Editing a nanobody against a MarR family regulator

The target was a MarR family DNA-binding transcriptional regulator from Raineyella, possibly just one domain of it: MIEQQSRPIGYWAKHLDTLINRAFEQALQDDDVTRRQWQVLSTLSWGGRSAESLHETLDAFRCDEGDSLDAAIKALEQRGWLVARDGILALTTAGETACEDLRQDVDKVRADMSRGISPEDFRIAVDTLQAMCDNLSPAHKD

The starting binder was a nanobody, numbered here sequentially along its chain: QVQLVETGGGLVQPGGSLRLSCTASGFIFELYPMTWYRQAPGKQRELVAVIDNFPGITNYTDSVRGRFTISRDNTKNMVYLQMNSLKPEDTAVYYCNVYGSESWGQGTQVTVSS

Folding the sequences together gives this model.
């Protein structure tokens, strides 16, 4: 006998957020990569950048739980995944390979999360949650 | 399937600005990175900008960094490219794309000339 229990929407919203964060974190943890390190890898996978440019881009996305951007860069250098050359940070061949492998794991999370869900149903769900947030936000509603 | 419609191109003087828009459908838009590419006559299509919600990054090819800004509106399934300080070498057909897709729109022509 399958017991059905109705849970309120707030339970599902919080539970889903927890599960999404855990799924992405697990994808990175399997390769011993922090979220901050993934930000650096992903950014540099689209082209090398000066340290100053990278800091300007990524310091705006401070991580509450993570290492500093400088610590992430140093860790990736120590792993042999990026190098500094003439003031430009760029991925090595090993870094490009690691980034591709991580990207595949991230893509699998996206695929698993969306399995059996149409784009229309996904949009309806997001629009509904956003409308509820707007209704409950007294600073931005009548 | 994936459909991409680019708008907002036109003829503009050097130093001018344009804002390109792309409407996307046929996939769950907010889960995937979105890109802008451009192709000048006789040249290969090249990446211009990327925006990815995870890990929360944007990036640009060097020739447009500081002049172009990519953004997205997940509620409208739209991605934008704000193009400032335009130069003749920015003349091209501009395309948006979703990461991993082989589908392309018709693009939108940007011409920068006196």
């Amino acid at each position: 006998m399958i017991e059905q229990q109705s849970r309120p929407i707030g339970y599902w919203a919080k539970h889903l957020d927890t599960l999404i964060n855990r799924a992405f974190e697990q994808a990175l943890q399997d390769d011993d990569v922090t979220r901050r390190q993934w930000q650096v890898l992903s950014t540099l996978s689209w082209g090398g950048r000066s340290a100053e440019s990278l800091h300007e881009t990524l310091d705006a996305f401070r991580c509450d739980e993570g290492d500093s951007l400088d610590a992430a860069i140093k860790a990736l250098e120590q792993r042999g995944w990026l190098v500094a050359r003439d003031g430009i940070l760029a991925l090595t061949t090993a870094g490009e390979t690691a980034c591709e492998d991580l990207r595949q794991d991230v893509d699998k999370v996206r695929a698993d999360m969306s399995r059996g869900i149409s784009p229309e149903d996904f949009r309806i769900a997001v629009d509904t949650l956003q409308a509820m947030c707007d209704n409950l936000s007294p600073a931005h509603k009548d | 399937q994936v459909q991409l419609v680019e708008t907002g191109g036109g003829l503009v003087q050097p130093g001018g600005s344009l804002r390109l828009s792309c409407t996307a459908s046929g996939f769950i838009f907010e889960l995937y990175p979105m890109t802008w590419y451009r192709q000048a006559p006789g040249k290969q299509r090249e990446l211009v900008a990327v925006i990815d919600n995870f890990p929360g990054i944007t990036n640009y090819t060097d020739s447009v960094r500081g002049r172009f800004t990519i953004s997205r509106d997940n509620t409208k399934n739209m991605v934008y490219l704000q193009m400032n300080s335009l130069k003749p070498e920015d003349t091209a057909v501009y395309y948006c794309n979703v990461y991993g897709s082989e589908s392309w729109g018709q693009g939108t022509q940007v011409t920068v000339s006196s």

The site was mostly helical. The nanobody's CDR1 loop lay against target Arg110, Met113, Pro119 and Phe122. CDR2 reached from target Phe24 and Trp38 across to Trp46 and Arg49, while CDR3 touched target Arg103.

Every structure and outcome here was computed, not measured. Each design edited the reference, meaning the best binder up to that point, and was compared with it.

The first design changed Glu30 to Ile and Pro55 to Phe, and honestly, it looked like a big step backward in the prediction. Glu30 had rested against target Phe122, and Pro55 against target Trp38, Gln39 and Ser42. The mutant could not be placed reliably, so neither edit could be singled out.

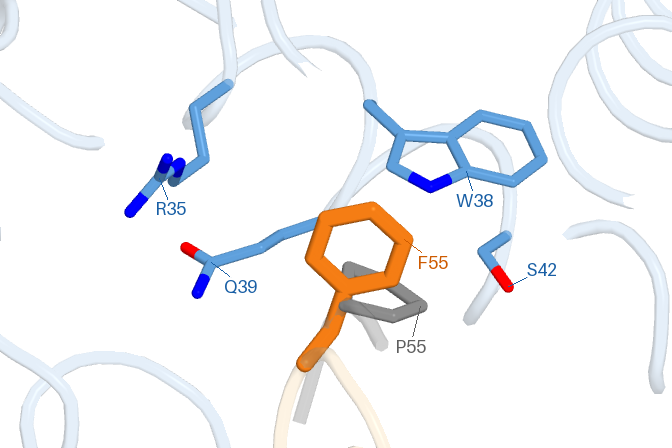
Pro55 to Phe, overlaid on the reference pose near target Arg35, Trp38, Gln39 and Ser42, with the old side chain gray, the new one orange and target residues blue. The close-ups each come from a single predicted structure, whose polar contacts are dashed; the description keeps to bonds found in a majority of the models.

Pro33 to Tyr with Ile57 to Tyr rendered the binder much less potent in the model. Pro33 had grazed target Arg110, and Ile57 had leaned on target Ser42. Two bulky rings may have crowded the interface, but no dependable structure emerged to show it.

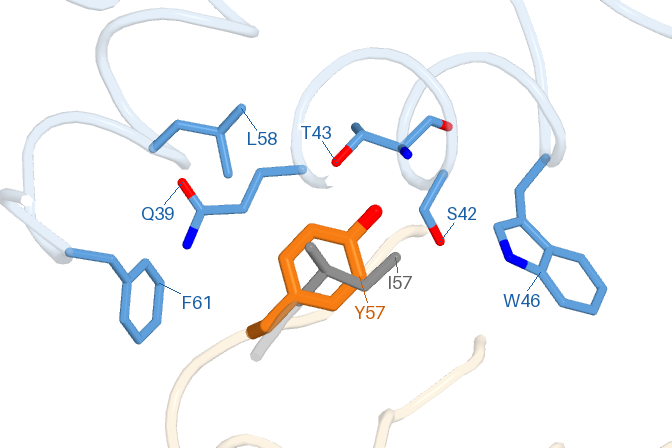
Ile57 to Tyr, overlaid on the reference pose near target Gln39, Ser42, Thr43 and Trp46.

As far as predicted binding went, Glu30 to Ser was neutral. The small serine only brushed target Phe122 and Val126, while binder Leu31, Thr75 and Asn77 picked up contacts nearby. Glutamate's packing seemed dispensable, but the reference was kept.

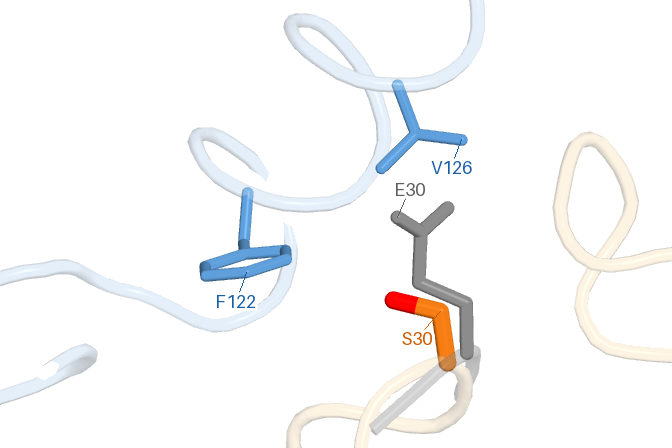
Glu30 to Ser beside target Phe122 and Val126.

Computed binding strength for Glu30 to Leu with Pro55 to Phe seemed lower than for the reference. Leu30 met target Phe122 and Val126, and Phe55 reached target Phe24, Arg35, Trp38 and Val106. However, binder Phe54 lost target Trp38 and Val106, and Ile57 lost target Ser42. The new ring may have displaced its neighbor more than it added grip.

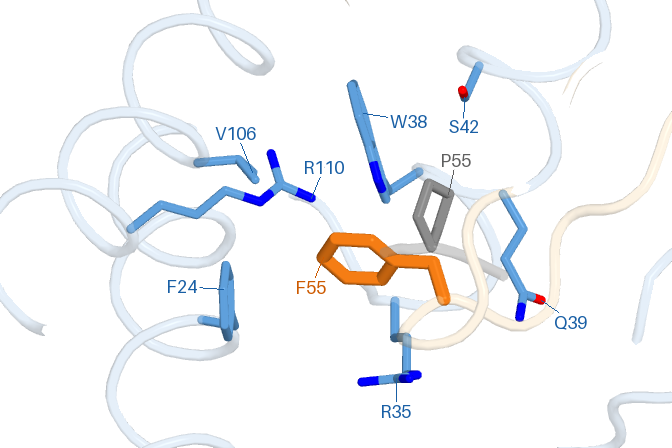
Pro55 to Phe among target Phe24, Arg35, Trp38, Gln39 and Val106.

The Ile57 to Gln mutant looked like a step backward in the model. Isoleucine had sat firmly against target Ser42, whereas glutamine merely skimmed it, and binder Pro55 lost its backbone hydrogen bond to target Gln39. A branched, nonpolar side chain probably seated this part of CDR2 better than a flexible, polar one.

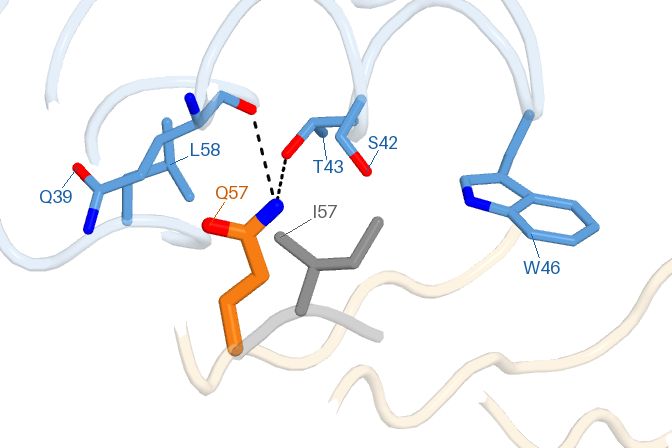
Ile57 to Gln near target Gln39, Ser42, Thr43 and Leu58.

Leu31 to Phe with Asn59 to His left the binder neither more nor less potent, by prediction. Phe31 spread over target Arg110, Met113, Ser114 and Phe122 but gave up leucine's backbone hydrogen bond to Arg110. His59 traded hydrogen bonds to target Thr43 and Arg49 for one to the target Trp46 backbone. Binder Asp52 also lost its salt bridge to target Arg110. Gains and losses apparently canceled, and the reference stayed.

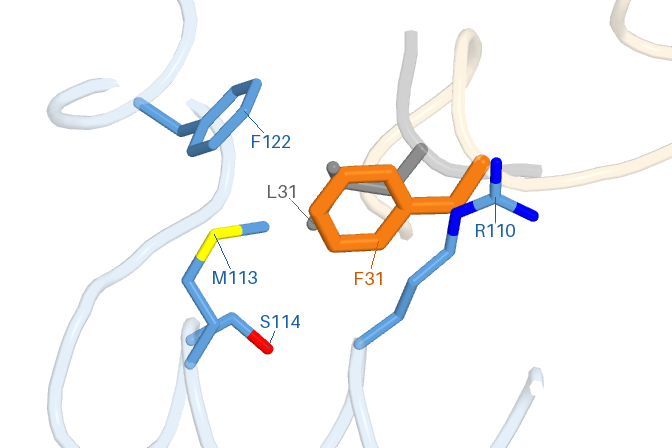
Leu31 to Phe beside target Arg110, Met113, Ser114 and Phe122.

For modelled binding, Pro55 to Leu with Gly56 to Thr was detrimental. Leu55 held target Trp38 but lacked proline's contacts with target Gln39 and Ser42, and Thr56 made only glancing contact. Binder Phe54 and Ile57 lost packing too. Either edit might have reshaped the loop, since proline restricts the backbone and glycine permits unusual turns.

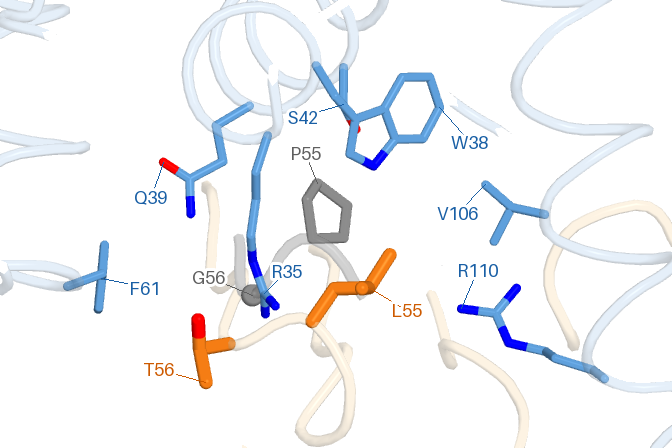
Pro55 to Leu and Gly56 to Thr near target Arg35, Trp38, Gln39, Ser42 and Phe61.

Predicted binding for the Val50 to Tyr variant came out weaker than for the reference. Valine had nestled against target Trp46. Tyrosine may have been too large for that space, though the variant's placement was too uncertain to tell.

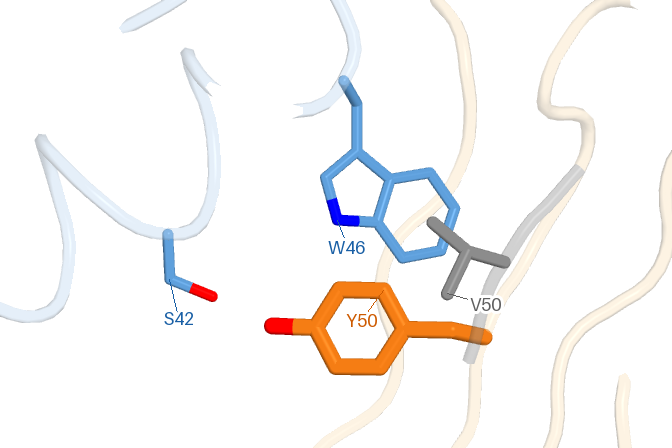
Val50 to Tyr near target Ser42 and Trp46.

Leu31 to Asn with Val50 to Ile looked, honestly, like a major predicted setback. No trustworthy complex resulted. Polar asparagine would be a poor match for target Met113 and Phe122, which leucine had covered, but the larger isoleucine beside target Trp46 could also have contributed.

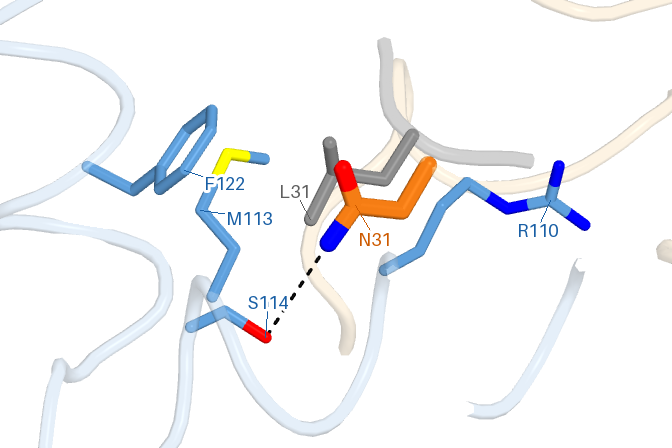
Leu31 to Asn near target Arg110, Met113, Ser114 and Phe122.

Pro55 to Asp with Asn59 to Arg made the binder far less potent in the prediction, with no clear binding arrangement. Aspartate put a charge where proline had touched target Trp38, and arginine put a positive charge where asparagine had hydrogen-bonded to target Arg49. Either could have been costly.

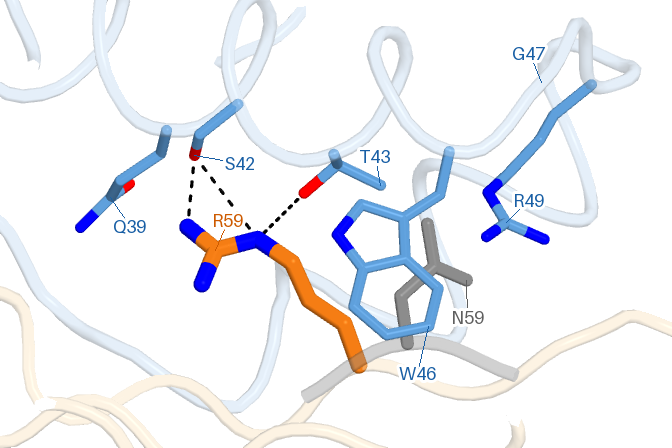
Asn59 to Arg near target Thr43, Trp46, Gly47 and Arg49.

As far as computed binding went, Asn59 to Val was beneficial. Valine gave up the hydrogen bonds to target Arg49 and the target Thr43 backbone, and instead fitted against target Thr43 and Trp46. Binder Arg65 also stopped pressing on the like-charged target Arg49. Compact nonpolar contact seemed worth more here than those hydrogen bonds. This design became the reference.

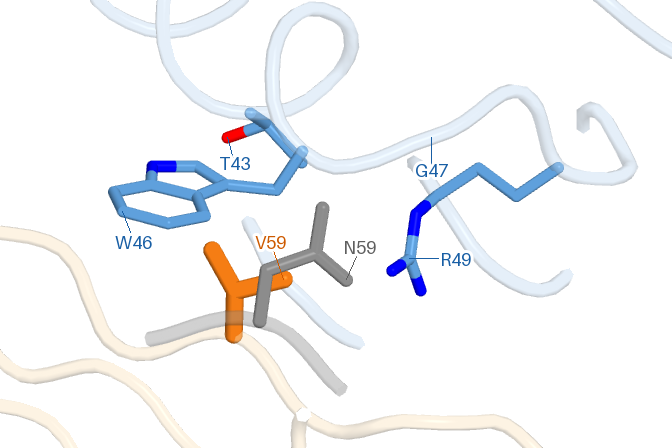
Asn59 to Val beside target Thr43, Trp46 and Arg49.

Modelled binding strength for Phe54 to Arg seemed far lower than for the reference. Phenylalanine had filled a largely hydrophobic patch formed by target Phe24, Leu28, Arg35, Trp38 and Val106. Arginine ended up against target Phe61 instead. Binder Pro55 lost its hold on target Trp38 and Gln39, and Asp52 lost its salt bridge. In this loop, with proline next door, arginine apparently could not take over the ring's place.

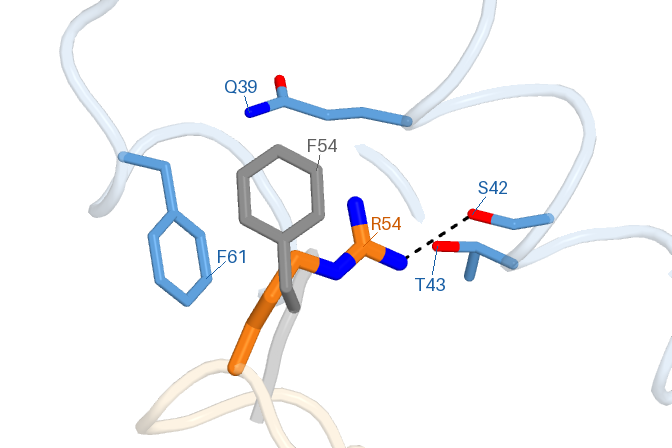
Phe54 to Arg, with the old binder overlaid on the new pose, near target Gln39, Ser42, Thr43 and Phe61.

The mutant combining Ile28 to Lys and Tyr99 to Arg looked like an improvement in the model. Lys28 kept isoleucine's contacts with target Pro119 and Phe122 and added hydrogen bonds to the backbone of target Ser114 and Ile117. Lysine suits such a spot, with a greasy stem for packing and an amine for backbone carbonyls. Arg99 touched target Trp46 and Arg103 as tyrosine had, despite sharing the latter's charge. The edits were not tested separately, and both joined the reference.

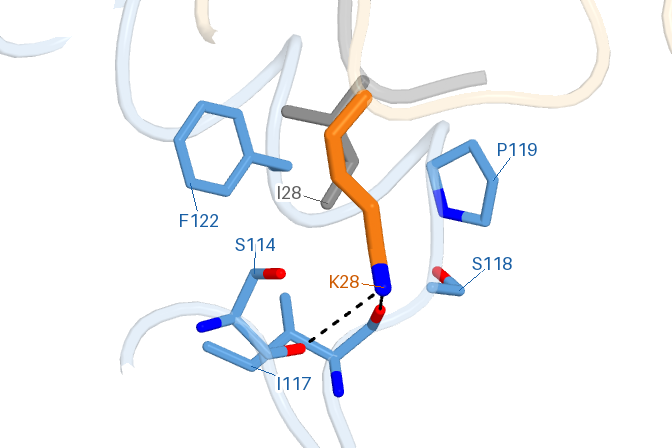
Ile28 to Lys beside target Ser114, Ile117, Pro119 and Phe122.

Glu30 to Lys with Gly56 to Gln rendered the binder much less potent, as computed. Lys30 still touched target Val126, Gln56 settled against target Phe61, and binder Arg99 even gained a salt bridge to target Asp107. Binder Thr75 lost a backbone hydrogen bond to target Arg123, but the contacts did not explain so large a drop.

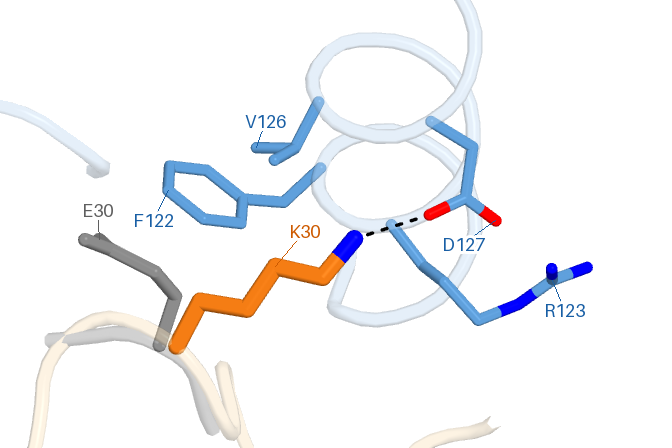
Glu30 to Lys near target Phe122, Arg123, Val126 and Asp127.

For predicted binding, Phe54 to Arg with Pro55 to Leu was beneficial. This time Arg54 stayed against target Phe24 and Trp38, and its backbone bonded to target Arg35, where phenylalanine's had bonded to target Arg110. Leu55 kept proline's contact with target Trp38 and its backbone hydrogen bond to target Gln39, though binder Asp52 lost its salt bridge. Each edit had appeared in a losing design before. Perhaps removing proline let the loop accommodate arginine, although the edits at binder positions 28 and 99 were now present too. The pair was carried forward.

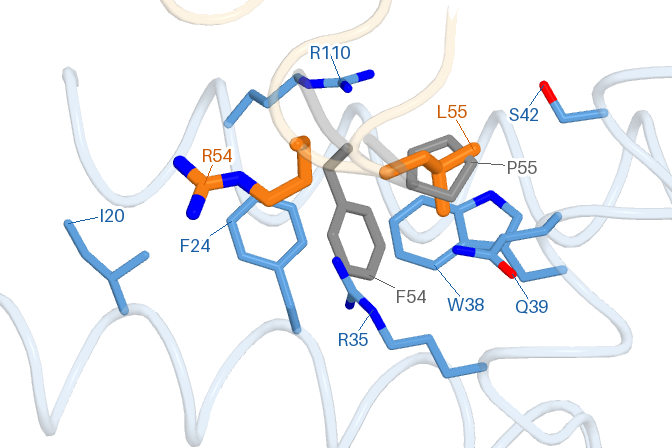
Phe54 to Arg and Pro55 to Leu among target Phe24, Arg35, Trp38, Gln39 and Arg110.

Expected binding strength for Gly26 to Leu with Arg54 to Tyr was far below that of the reference. Gly26 had only grazed target Pro119, while Arg54 had lain against target Phe24 and Trp38. Since a ring had fitted at position 54 before, losing glycine's flexibility was a plausible cause, but no reliable structure was available to check.

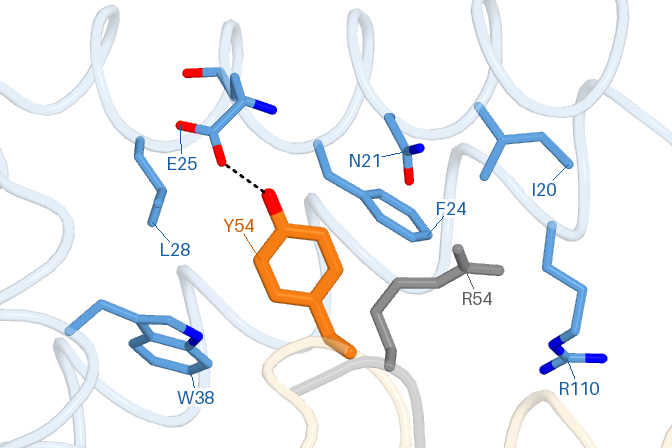
Arg54 to Tyr near target Ile20, Phe24, Leu28, Trp38 and Arg110.

Leu31 to Pro with Arg99 to Lys looked like a long step backward in the prediction, and the binder found no convincing position. Proline could have bent CDR1 and removed leucine's contacts with target Arg110, Met113 and Phe122. Lysine kept the charge near target Arg103, but its share of the loss was unknown.

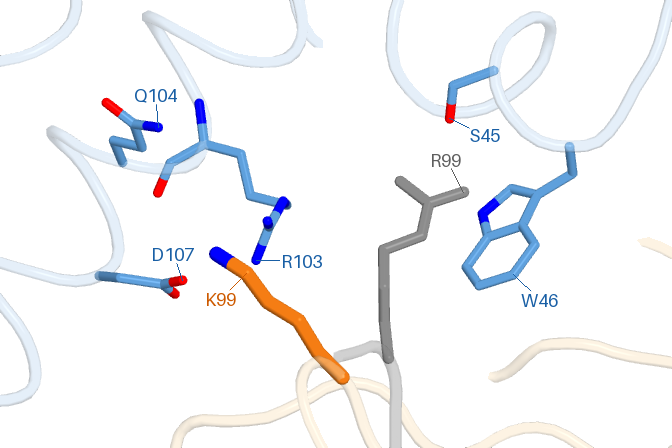
Arg99 to Lys, overlaid on the reference pose near target Trp46, Arg103 and Asp107.

Pro33 to Ala with Leu55 to Pro left the binder far less potent in the model, again without a credible complex. This restored the Arg54 and Pro55 pairing that had fared badly earlier, consistent with those positions being coupled. Binder Pro33 had hardly touched the target, but it may have helped shape CDR1.

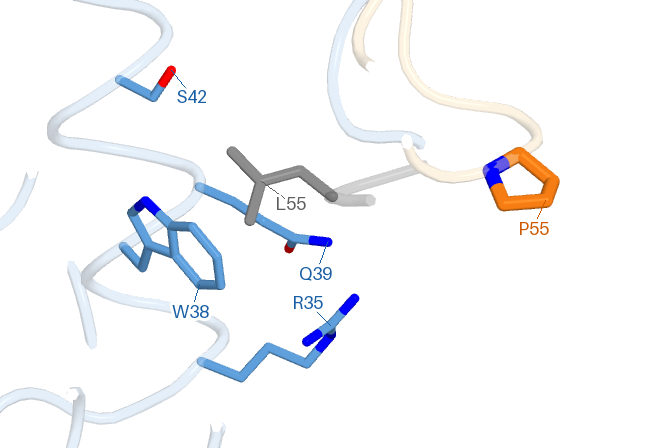
Leu55 to Pro, overlaid on the reference pose near target Arg35, Trp38, Gln39 and Ser42.

The best design overall carried Ile28 to Lys, Phe54 to Arg, Pro55 to Leu, Asn59 to Val and Tyr99 to Arg. It had a confidently modelled interface and was predicted to bind far better than the starting nanobody: QVQLVETGGGLVQPGGSLRLSCTASGFKFELYPMTWYRQAPGKQRELVAVIDNRLGITVYTDSVRGRFTISRDNTKNMVYLQMNSLKPEDTAVYYCNVRGSESWGQGTQVTVSS

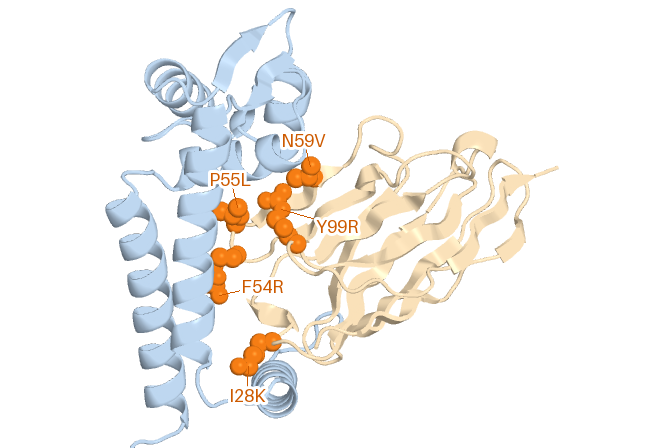
The whole final complex, with the target pale blue, the binder pale orange and the side chains that differ from the start as orange spheres.

In CDR1, the predictions favored a hydrophobic side chain at binder position 31, over target Met113 and Phe122, and a lysine at 28 that could both pack and reach the target backbone. Binder position 30 tolerated serine. Around target Thr43 and Trp46, they favored compact valines at binder positions 50 and 59, with a branched, nonpolar isoleucine at 57 nearby. Binder Arg99 also met target Trp46, though its own benefit was never isolated.

At target Phe24, Trp38 and Gln39, the predictions favored treating binder positions 54 and 55 as a unit. Arginine with leucine did best, phenylalanine with proline was workable, and arginine with proline did poorly. They argued against tyrosine at binder position 50 and glutamine at 57. Every design that replaced binder Gly26, Pro33 or Gly56 also lost ground, always alongside another edit, so these possible loop-shaping residues seemed safest left alone.